# Substitutions in an antibody Fv against a HicB family antitoxin

The target is a type II toxin-antitoxin system HicB family antitoxin from Chloroflexota.

Target sequence: MPMELSLEEHLAVPYRLVMESFEDVDGEWRRRASYPELPGCTVVGDSAVDVIDELDLLREQLIQQMFESGTPVPIPRPPLRSRPPILDEARLGFVKYLLEKGAISEHENG

Starting Fv, numbered sequentially along each chain: VH: EVQLVQSGAEVKKPGESLKISCKGSGYTFTAYNIGWVRQMPGKGLEWMGIINPIASKARYSPSFQGQVTISADKSISTAYLQWSSLKASDTAMYYCARFVFFGDQMLFYIWGQGTMVTVSS VL: DIQMTQSPSTLSASVGDRVTITCRASQSIDDYLAWYQQRPGKAPKLLIYKASTLQSGVPSRFSGSGSGTEFTLTISSLQPDDFATYYCQHSYYPYRIYTFGQGTKVEIK

This is the structural model for those sequences.
């Protein structure tokens, strides 16, 4: 079926995630993560977790921009029926747990 | 149409706090990042940082890390730049700009009108 | 970090002159470079992206060239509205670094 998806449905489409560690041209080891099925959806950085979090925020923005401009949003697979775990919430939950146990203080969350 | 409207000029003394704003209109605020750019009198443009308003997640230029706070309130389509304690060297024009992506390129396409901040005794 | 260095810092020219401004990157940035114009008292305006692509509405007297570490902006025949300061900027998003050059001011002779 040709899919005319809502914005929410587009945001639930699972894209192929590719992630690698690589030696950059300056000799530093970095992480690159991308959704190759979304043009321009790539992030590079030192931390795998940070790179994945940034990539997912970028994915959402690129989908919103394409949707609003009328540019076809790629649909390589049907949208998920359930939402995947939200990495930012998982990290926030861990930070809240550490605060409750007294392992860190609020000024370190800034 | 698409606009970024910044708060008015500020005259402050060293040690005072300040929070200036950048309100977006005519577009879906969360769909685009907002960047802040400093221009000291007679000097060039310096990027300070960017914010993704979906999660209010900011990233800073190394020169500005720990010097300012960038935040956003998506419920009112507004980004902020904030100092806890101003210095005379913070005297500058401050621009906000909305990013536009062409593939893997980031471009500062829509700019606010600027906010002049003067910090002097 | 990638540093962007422009030359000259200031340039005096007359209406009708050909003007060339150079931007050098401290390491290769392929063609991921943008050019901005800032008229006195105004916010910057995007002119060129991907080293050589003119933004919509930019007059054809503006052109950009280069790749790797050396880039140029050329104004083929300077007009009164072109007296402004010009900035290059690294534009490759994945690294999330957005360094501007220090600027080149084009003044009336």
């Amino acid at each position: 079926m040709p899919m005319e998806l809502s914005l929410e449905e587009h945001l639930a489409v699972p894209y192929r995630l590719v992630m690698e560690s690589f030696e950059d041209v300056d000799g530093e080891w970095r992480r690159r993560a991308s959704y190759p099925e979304l043009p321009g959806c790539t992030v590079v950085g030192d931390s795998a977790v940070d790179v994945i979090d940034e990539l997912d925020l970028l994915r959402e923005q690129l989908i919103q921009q394409m949707f609003e401009s009328g540019t076809p949003v790629p649909i390589p697979r049907p949208p998920l029926r359930s939402r995947p775990p939200i990495l930012d919430e998982a990290r926030l939950g861990f930070v809240k747990y550490l605060l409750e146990k007294g392992a860190i203080s609020e000024h370190e969350n800034g | 149409e698409v606009q970024l409207v910044q708060s008015g000029a500020e005259v402050k003394k060293p040690g005072e706090s300040l929070k200036i704003s950048c309100k977006g209109s005519g577009y879906t605020f969360t769909a685009y990042n907002i960047g802040w750019v400093r221009q000291m009198p007679g000097k060039g443009l310096e990027w300070m940082g960017i914010i993704n308003p979906i999660a209010s997640k900011a990233r800073y230029s190394p020169s500005f890390q720990g010097q300012v706070t960038i935040s956003a309130d998506k419920s009112i389509s507004t980004a902020y730049l904030q100092w806890s304690s101003l210095k005379a060297s913070d005297t500058a024009m401050y621009y906000c700009a909305r990013f536009v992506f062409f593939g893997d390129q980031m471009l500062f396409y829509i700019w606010g009108q600027g906010t002049m901040v003067t910090v002097s005794s | 970090d990638i540093q962007m260095t422009q030359s000259p810092s200031t340039l005096s020219a007359s209406v009708g002159d050909r003007v060339t401004i150079t931007c050098r990157a401290s390491q290769s940035i392929d063609d991921y470079l943008a050019w901005y114009q800032q008229r006195p008292g105004k916010a910057p305006k995007l002119l060129i992206y991907k080293a050589s692509t003119l933004q919509s509405g930019v007059p054809s007297r503006f052109s950009g060239s280069g790749s790797g570490t050396e880039f140029t902006l050329t104004i083929s025949s300077l007009q009164p509205d072109d007296f402004a300061t010009y900035y290059c900027q690294h534009s490759y998003y994945p690294y999330r670094i957005y360094t501007f050059g220090q600027g080149t001011k084009v003044e009336i002779k």

All structures and changes in binding described here are predictions, not measurements.

## The VH loops and the VL strand contact

Design 1 combines VH Asn33→Phe and Ile54→Tyr. Asn33 hydrogen-bonds to target Gln61, and Ile54 rests against target Leu57, Glu60 and Gln61. The design is predicted to bind far worse than the start. Phe33 meets Gln61 without a hydrogen bond, Tyr54 only grazes the helix, and neighbouring contacts disappear, suggesting that the two rings fit poorly in these surroundings.

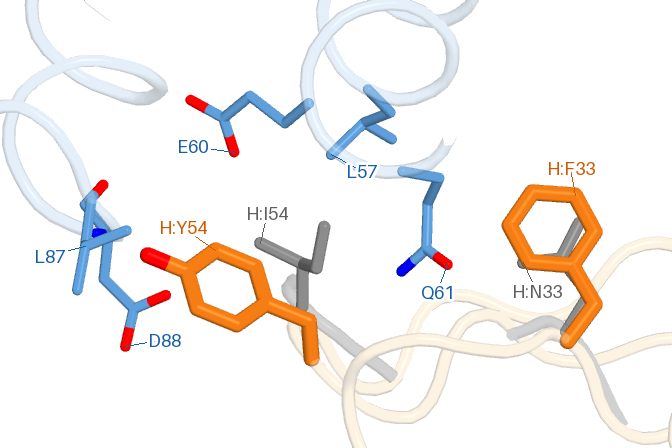
VH Ile54→Tyr and Asn33→Phe (old side chains gray, new orange), with target Leu57, Glu60 and Gln61 in blue. The close-ups each come from a single predicted structure, whose polar contacts are dashed; a bond that most other predictions lack is treated as absent in the text.

Design 2 pairs VH Asn52→Ser with VL Arg96→Pro. Asn52 touches target Leu57 and hydrogen-bonds to Gln61, while Arg96 bonds to the target's Val44 backbone and Asp50. Predicted binding is much worse, with no reliable placement of the Fv. Proline cannot supply arginine's polar contacts, which may contribute.

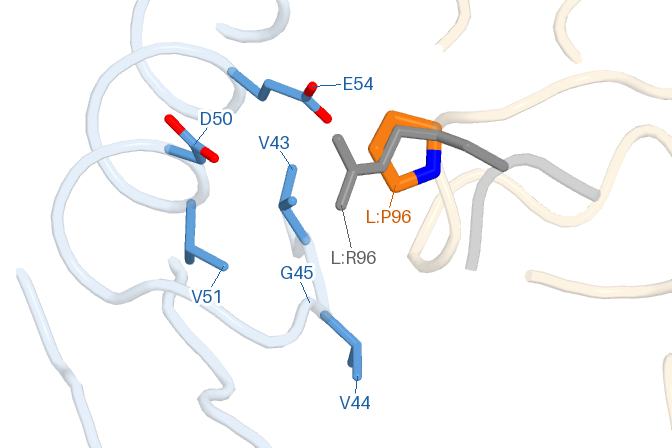
VL Arg96→Pro beside target Val43, Val44, Asp50 and Glu54.

Design 3 carries VH Ala31→Asn and Gly103→Thr with VL Pro94→Met and Tyr95→Phe. Ala31 contacts target Gln64 and Gln65, Gly103 skims target Gly40, Pro94 pairs with the target's Val44 backbone, and Tyr95 hydrogen-bonds to target Asp24. It is predicted to bind far worse, and its position is uncertain. Losing the tyrosine hydroxyl or proline's rigidity could unsettle the strand contact.

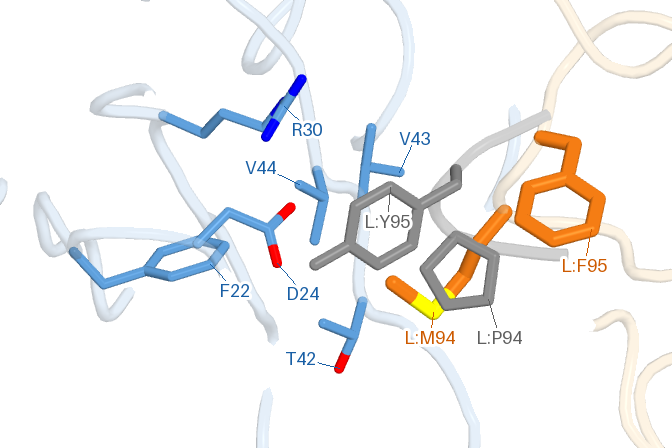
VL Pro94→Met and Tyr95→Phe near target Asp24, Thr42, Val43 and Val44.

In design 4, VH Ile54→Tyr accompanies VL Tyr93→Val, replacing residues that cover target Leu57 and Leu58, respectively. Much worse binding is predicted. Val93 still reaches Leu58, but Tyr54 makes little contact, and VH Thr30 and Ala31 lose backbone hydrogen bonds to the helix. New bonds elsewhere apparently fail to compensate.

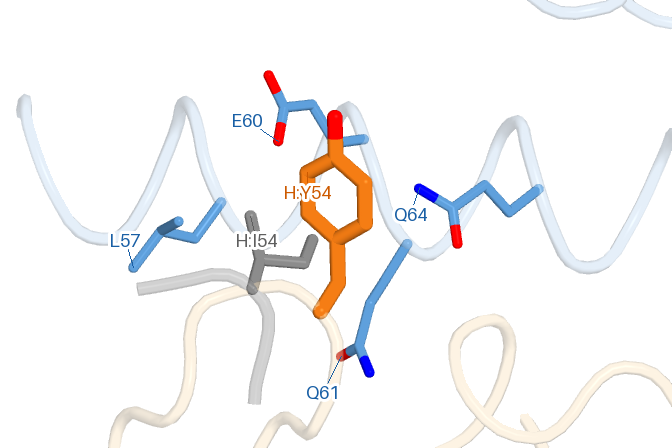
VH Ile54→Tyr with target Leu57, Glu60, Gln61 and Gln64.

Design 5 introduces VH Asn52→Ser, Phe99→Leu and Tyr109→Glu, plus VL Ser91→Asn. Only Asn52 consistently touches the target, at Leu57 and Gln61. The Fv is predicted to bind far worse and finds no dependable orientation. The other substitutions might disturb loop support, but the contacts cannot show this.

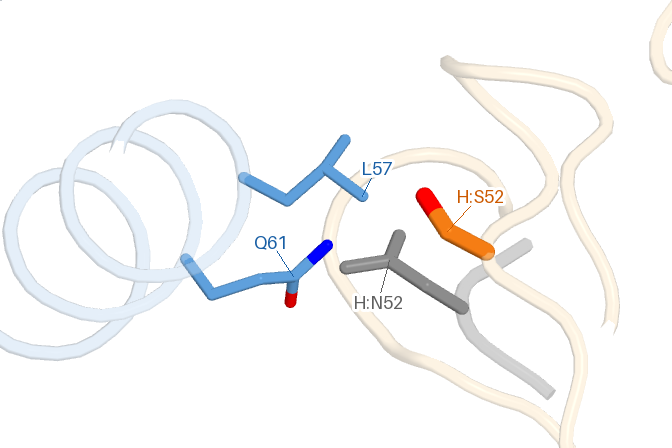
VH Asn52→Ser beside target Leu57 and Gln61.

Design 6 makes VH Asn52→Ser, Ile54→Tyr, Lys57→Arg and Gly103→Asp. The first three positions surround target Leu57, with the lysine also forming salt bridges to target Asp50 and Glu54; Gly103 lies near target Gly40. Binding is predicted to be much worse, without a well-defined complex. One possibility is that CDR-H3 needs glycine's flexibility.

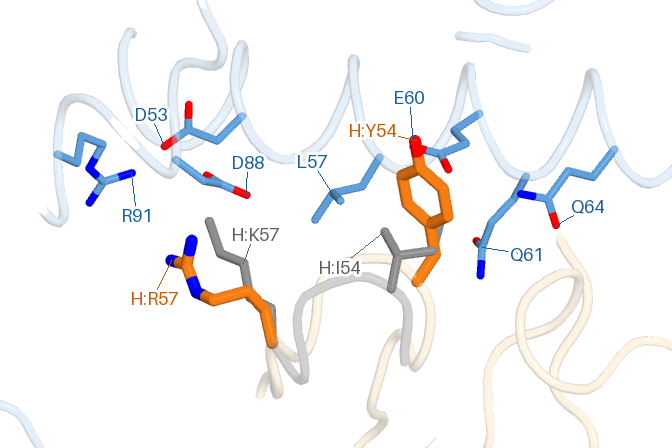
VH Ile54→Tyr and Lys57→Arg, overlaid on the starting pose, with target Asp53, Leu57, Glu60 and Gln61.

Design 7 joins VH Lys57→Asp to VL Tyr93→Trp, Pro94→Phe and Tyr95→Gly. The lysine pairs with target Asp50 and Glu54, while the VL residues cover target Leu58, Thr42 to Val44, and Asp24. This combination is predicted to bind far worse, and its placement is unresolved. Charge repulsion and a reshaped VL loop are both plausible causes.

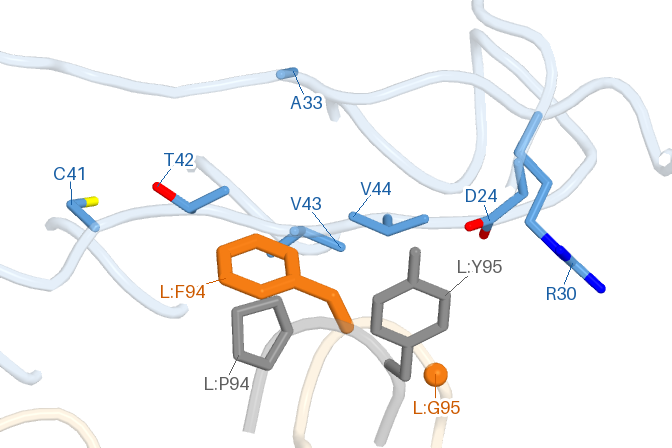
VL Pro94→Phe and Tyr95→Gly, overlaid on the starting pose, with target Asp24, Thr42 and Val44.

Design 8 contains VH Thr30→Phe and VL Tyr95→Pro. Thr30 makes a backbone hydrogen bond to target Gln61, and Tyr95 lies against target Asp24 and Val44. The prediction is for much worse binding, with no trustworthy arrangement. Proline removes both ring and hydroxyl, which probably weakens the hold on the strands. The start remains the best design so far.

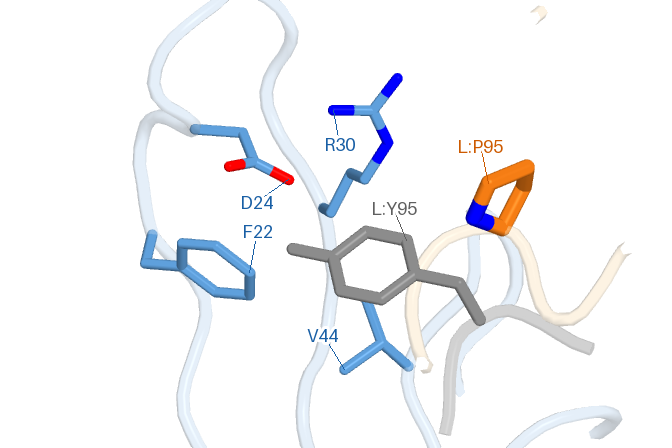
VL Tyr95→Pro, overlaid on the starting pose, with target Phe22, Asp24, Arg30 and Val44.

## The helix face and its acidic patch

Design 9 combines VH Asn33→Phe, Asn52→Ser, Ile54→Tyr and Asp104→Glu. The first three positions converge on target Gln61, and Asp104 brushes target Gly40. It is predicted to bind better and becomes the best design so far, with all four substitutions carried forward.

Phe33 now covers target Leu57 and Gln61, Ser52 keeps the hydrogen bond to Gln61, Tyr54 lies along target Glu60 and Gln64, and Glu104 settles against Gly40. The backbone bond of VH Ala31 moves from target Gln65 to Gln61. Since the same rings fare poorly in design 1, the difference lies with Ser52, Glu104 or both. The smaller serine may give the rings room to seat.

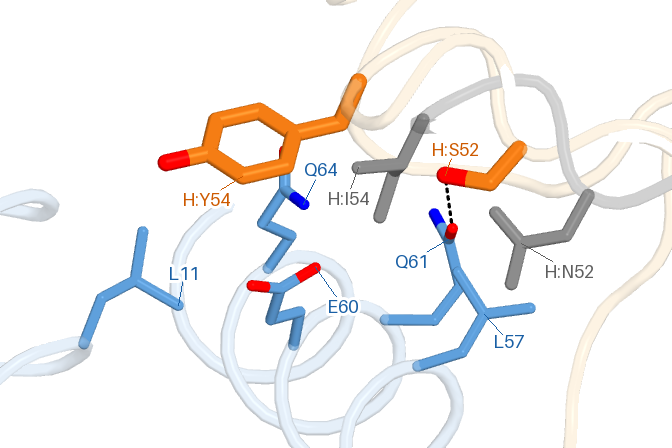
VH Ile54→Tyr and Asn52→Ser with target Leu57, Glu60, Gln61 and Gln64.

Design 10 adds VH Lys57→Arg and Phe99→Leu. The lysine at this stage only leans on target Leu57, and Phe99 has no persistent target contact. Better binding is predicted, so both substitutions pass into the best design so far. Arg57 retains the leucine contact and forms a salt bridge with target Asp53, as VH Arg59 now does too. Leu99 stays off the target. Charge pairing is the likelier explanation, although an indirect effect of Leu99 remains possible.

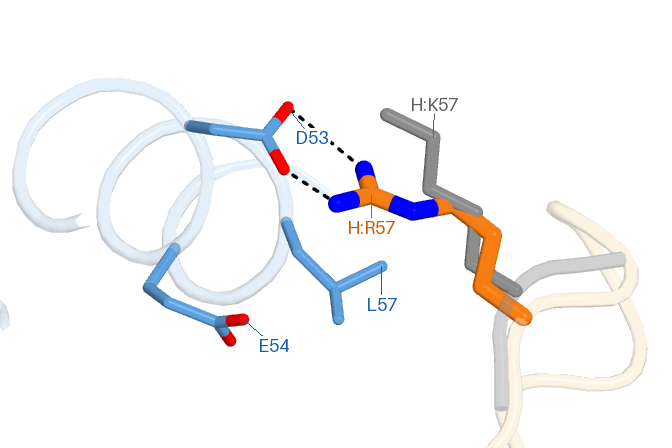
VH Lys57→Arg beside target Asp53, Glu54 and Leu57.

## The helix leucines and the surrounding rim

Design 11 makes VH Arg57→Met and Phe101→Gln. Arg57 pairs with target Asp53, while Phe101 covers target Leu58 and Leu62. The result is predicted to bind worse than design 10. Both salt bridges to Asp53 vanish, and Gln101 gives up Leu58 while gaining a hydrogen bond to the target's Gly40 backbone. That bond seems a poor exchange for charge pairing and hydrophobic cover.

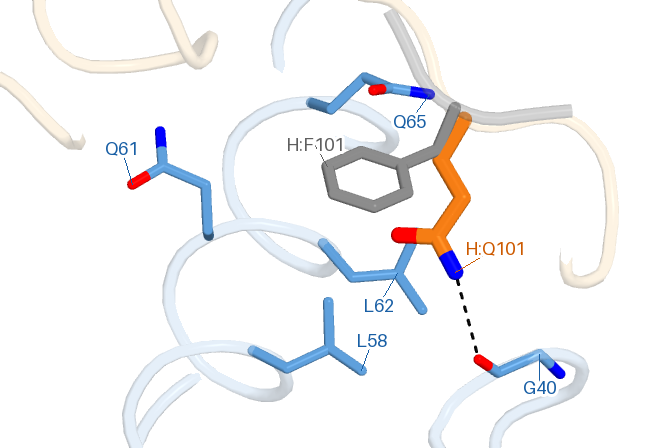
VH Phe101→Gln with target Gly40, Leu58, Leu62 and Gln65.

Design 12 carries VH Tyr27→Leu, Tyr32→Val and Phe101→Tyr with VL Arg96→Ile. The original tyrosines lie by target Glu68, Phe101 sits on the leucine pair, and Arg96 bonds to the target's Val44 backbone. Predicted binding is far worse, and no clear complex emerges. Isoleucine cannot make a side-chain hydrogen bond, and a hydroxyl may be unwelcome among the leucines.

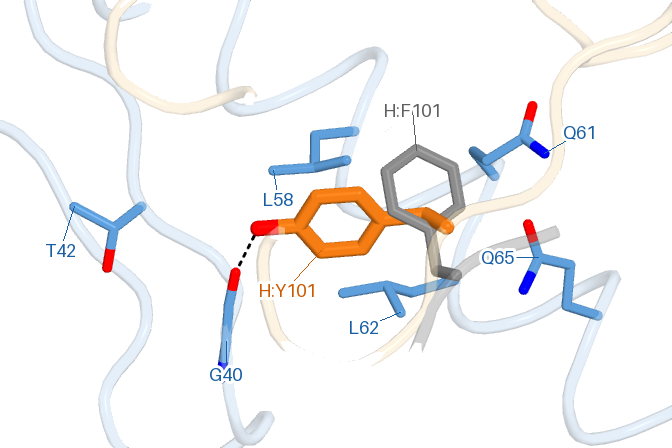
VH Phe101→Tyr near target Leu58, Gln61, Leu62 and Gln65.

Design 13 introduces VH Thr28→Ser, Ser52→Asp and Phe101→Ile, plus VL Tyr95→Met. Thr28 and Tyr95 hydrogen-bond to target Glu68 and Asp24, respectively; Ser52 now only skims the helix, and Phe101 covers the leucine pair. It is predicted to bind much worse, with an uncertain orientation. Removing two aromatic contacts or adding a carboxylate beside an acidic helix could be responsible.

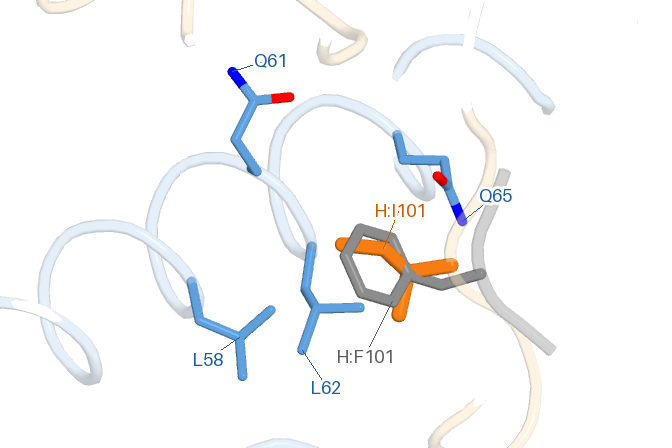
VH Phe101→Ile with target Leu58, Gln61, Leu62 and Gln65.

Design 14 pairs VH Glu104→Leu, at the contact with target Gly40, with VL Tyr95→Phe, at target Asp24 and Val44. Far worse binding is predicted, and the Fv cannot be placed reliably. Phenylalanine keeps the ring but cannot hydrogen-bond to Asp24, hinting that the hydroxyl matters, though Leu104 could also account for the loss.

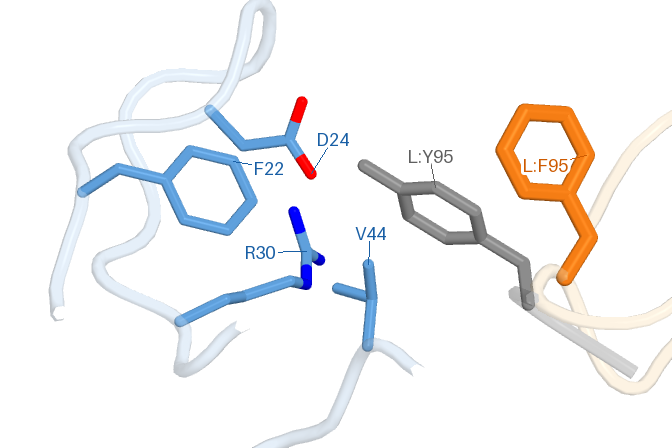
VL Tyr95→Phe, overlaid on the pose of design 10, with target Phe22, Asp24, Arg30 and Val44.

Design 15 combines VH Tyr27→Arg, Arg57→Gln and Phe101→Thr with VL Pro94→Thr. On the target, Tyr27 grazes Glu68, Arg57 engages Asp53, Phe101 covers Leu58 and Leu62, and Pro94 meets Thr42 and Val44. The design is predicted to bind far worse. Thr94 preserves the backbone pairing and broadens the strand contact, and Thr101 adds a bond to target Gln65. These gains appear outweighed by losing the Asp53 salt bridges, the ring over Leu58, and the bonds from VH Thr28 to Glu68.

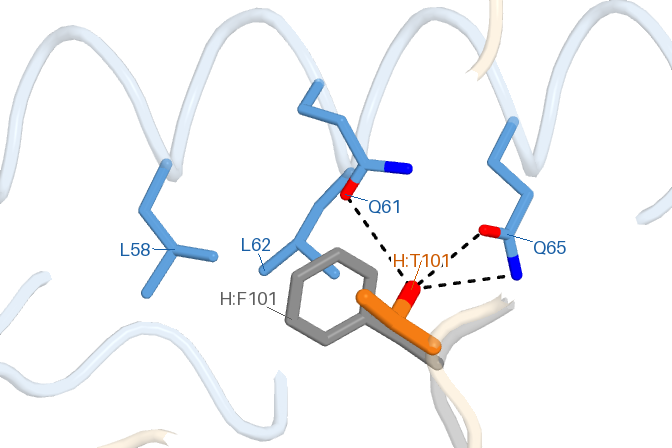
VH Phe101→Thr beside target Leu58, Gln61, Leu62 and Gln65.

Design 16 makes VH Thr28→Asn, Phe33→Asp, Ser52→Asp and Arg57→Lys. The original residues follow the target helix from Glu68 past Gln61 and Leu57 to Asp53. Binding is predicted to be much worse, without a settled geometry. The two aspartates plausibly repel the acidic surface while leaving target Leu57 less covered.

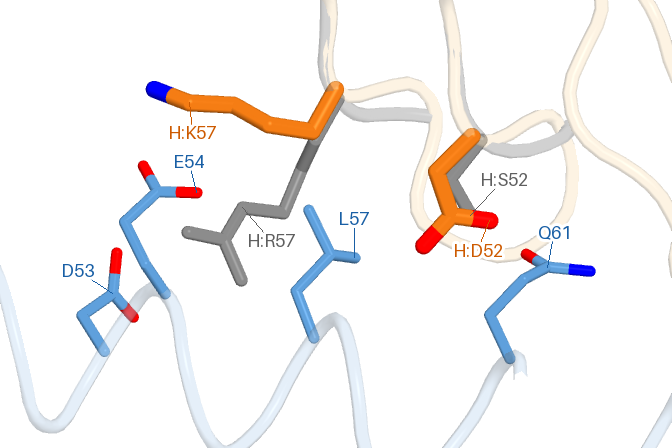
VH Arg57→Lys and Ser52→Asp, overlaid on the pose of design 10, with target Asp53, Glu54, Leu57 and Gln61.

Design 17 contains VH Phe33→Trp and Ala58→Ser. Phe33 rests on target Leu57 and Gln61, whereas Ala58 makes no lasting contact. It is predicted to bind about as well as design 10, and neither substitution is kept. Trp33 additionally reaches target Leu58 and hydrogen-bonds to Gln61, Ser58 stays clear, and VH Ala31 loses target Gln64. The larger ring seems tolerated, with no evident net benefit.

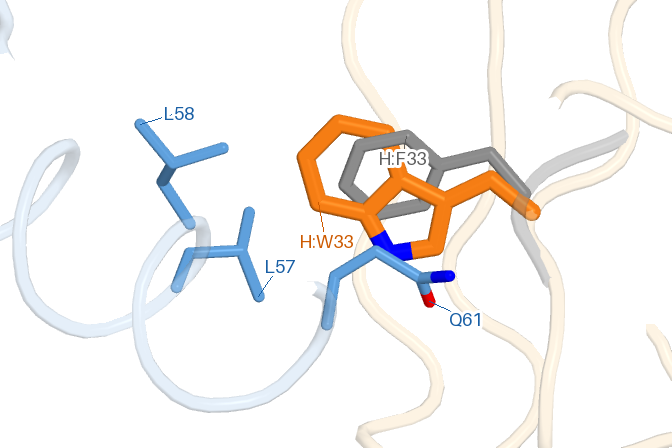
VH Phe33→Trp with target Leu57, Leu58 and Gln61.

## The whole interface

Design 10 is the best overall and is predicted to bind far better than the start, with a confidently modelled interface. It carries VH Asn33→Phe, Asn52→Ser, Ile54→Tyr, Lys57→Arg, Phe99→Leu and Asp104→Glu, with VL unchanged.

Final Fv: VH: EVQLVQSGAEVKKPGESLKISCKGSGYTFTAYFIGWVRQMPGKGLEWMGIISPYASRARYSPSFQGQVTISADKSISTAYLQWSSLKASDTAMYYCARLVFFGEQMLFYIWGQGTMVTVSS VL: DIQMTQSPSTLSASVGDRVTITCRASQSIDDYLAWYQQRPGKAPKLLIYKASTLQSGVPSRFSGSGSGTEFTLTISSLQPDDFATYYCQHSYYPYRIYTFGQGTKVEIK

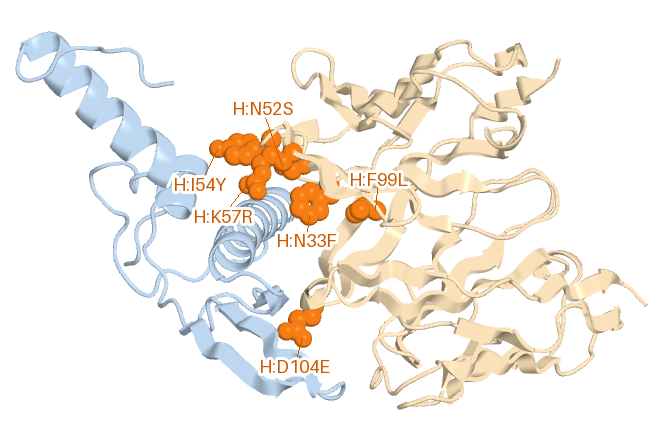
The final complex, with the target pale blue, the Fv pale orange and side chains that differ from the start as orange spheres.

Because no substitution is tested alone, the preferences at each position are inferences. Along the target helix, the predictions favor aromatic residues at VH 33 and 54, accompanied by VH Ser52 and Glu104, and VH Phe101 over target Leu58 and Leu62. They also favor arginines at VH 57 and 59 facing the target's Asp53 and Glu54 patch, and hydrogen bonds from VH Thr28 to target Glu68.

At the strands, they favor keeping VL Pro94 and Arg96 against the target's Val44 backbone, and VL Tyr95 bonded to target Asp24. They disfavor combinations that put acidic side chains at VH 33, 52 or 57, replace VH Phe101 or Gly103, or alter VL 93 to 96.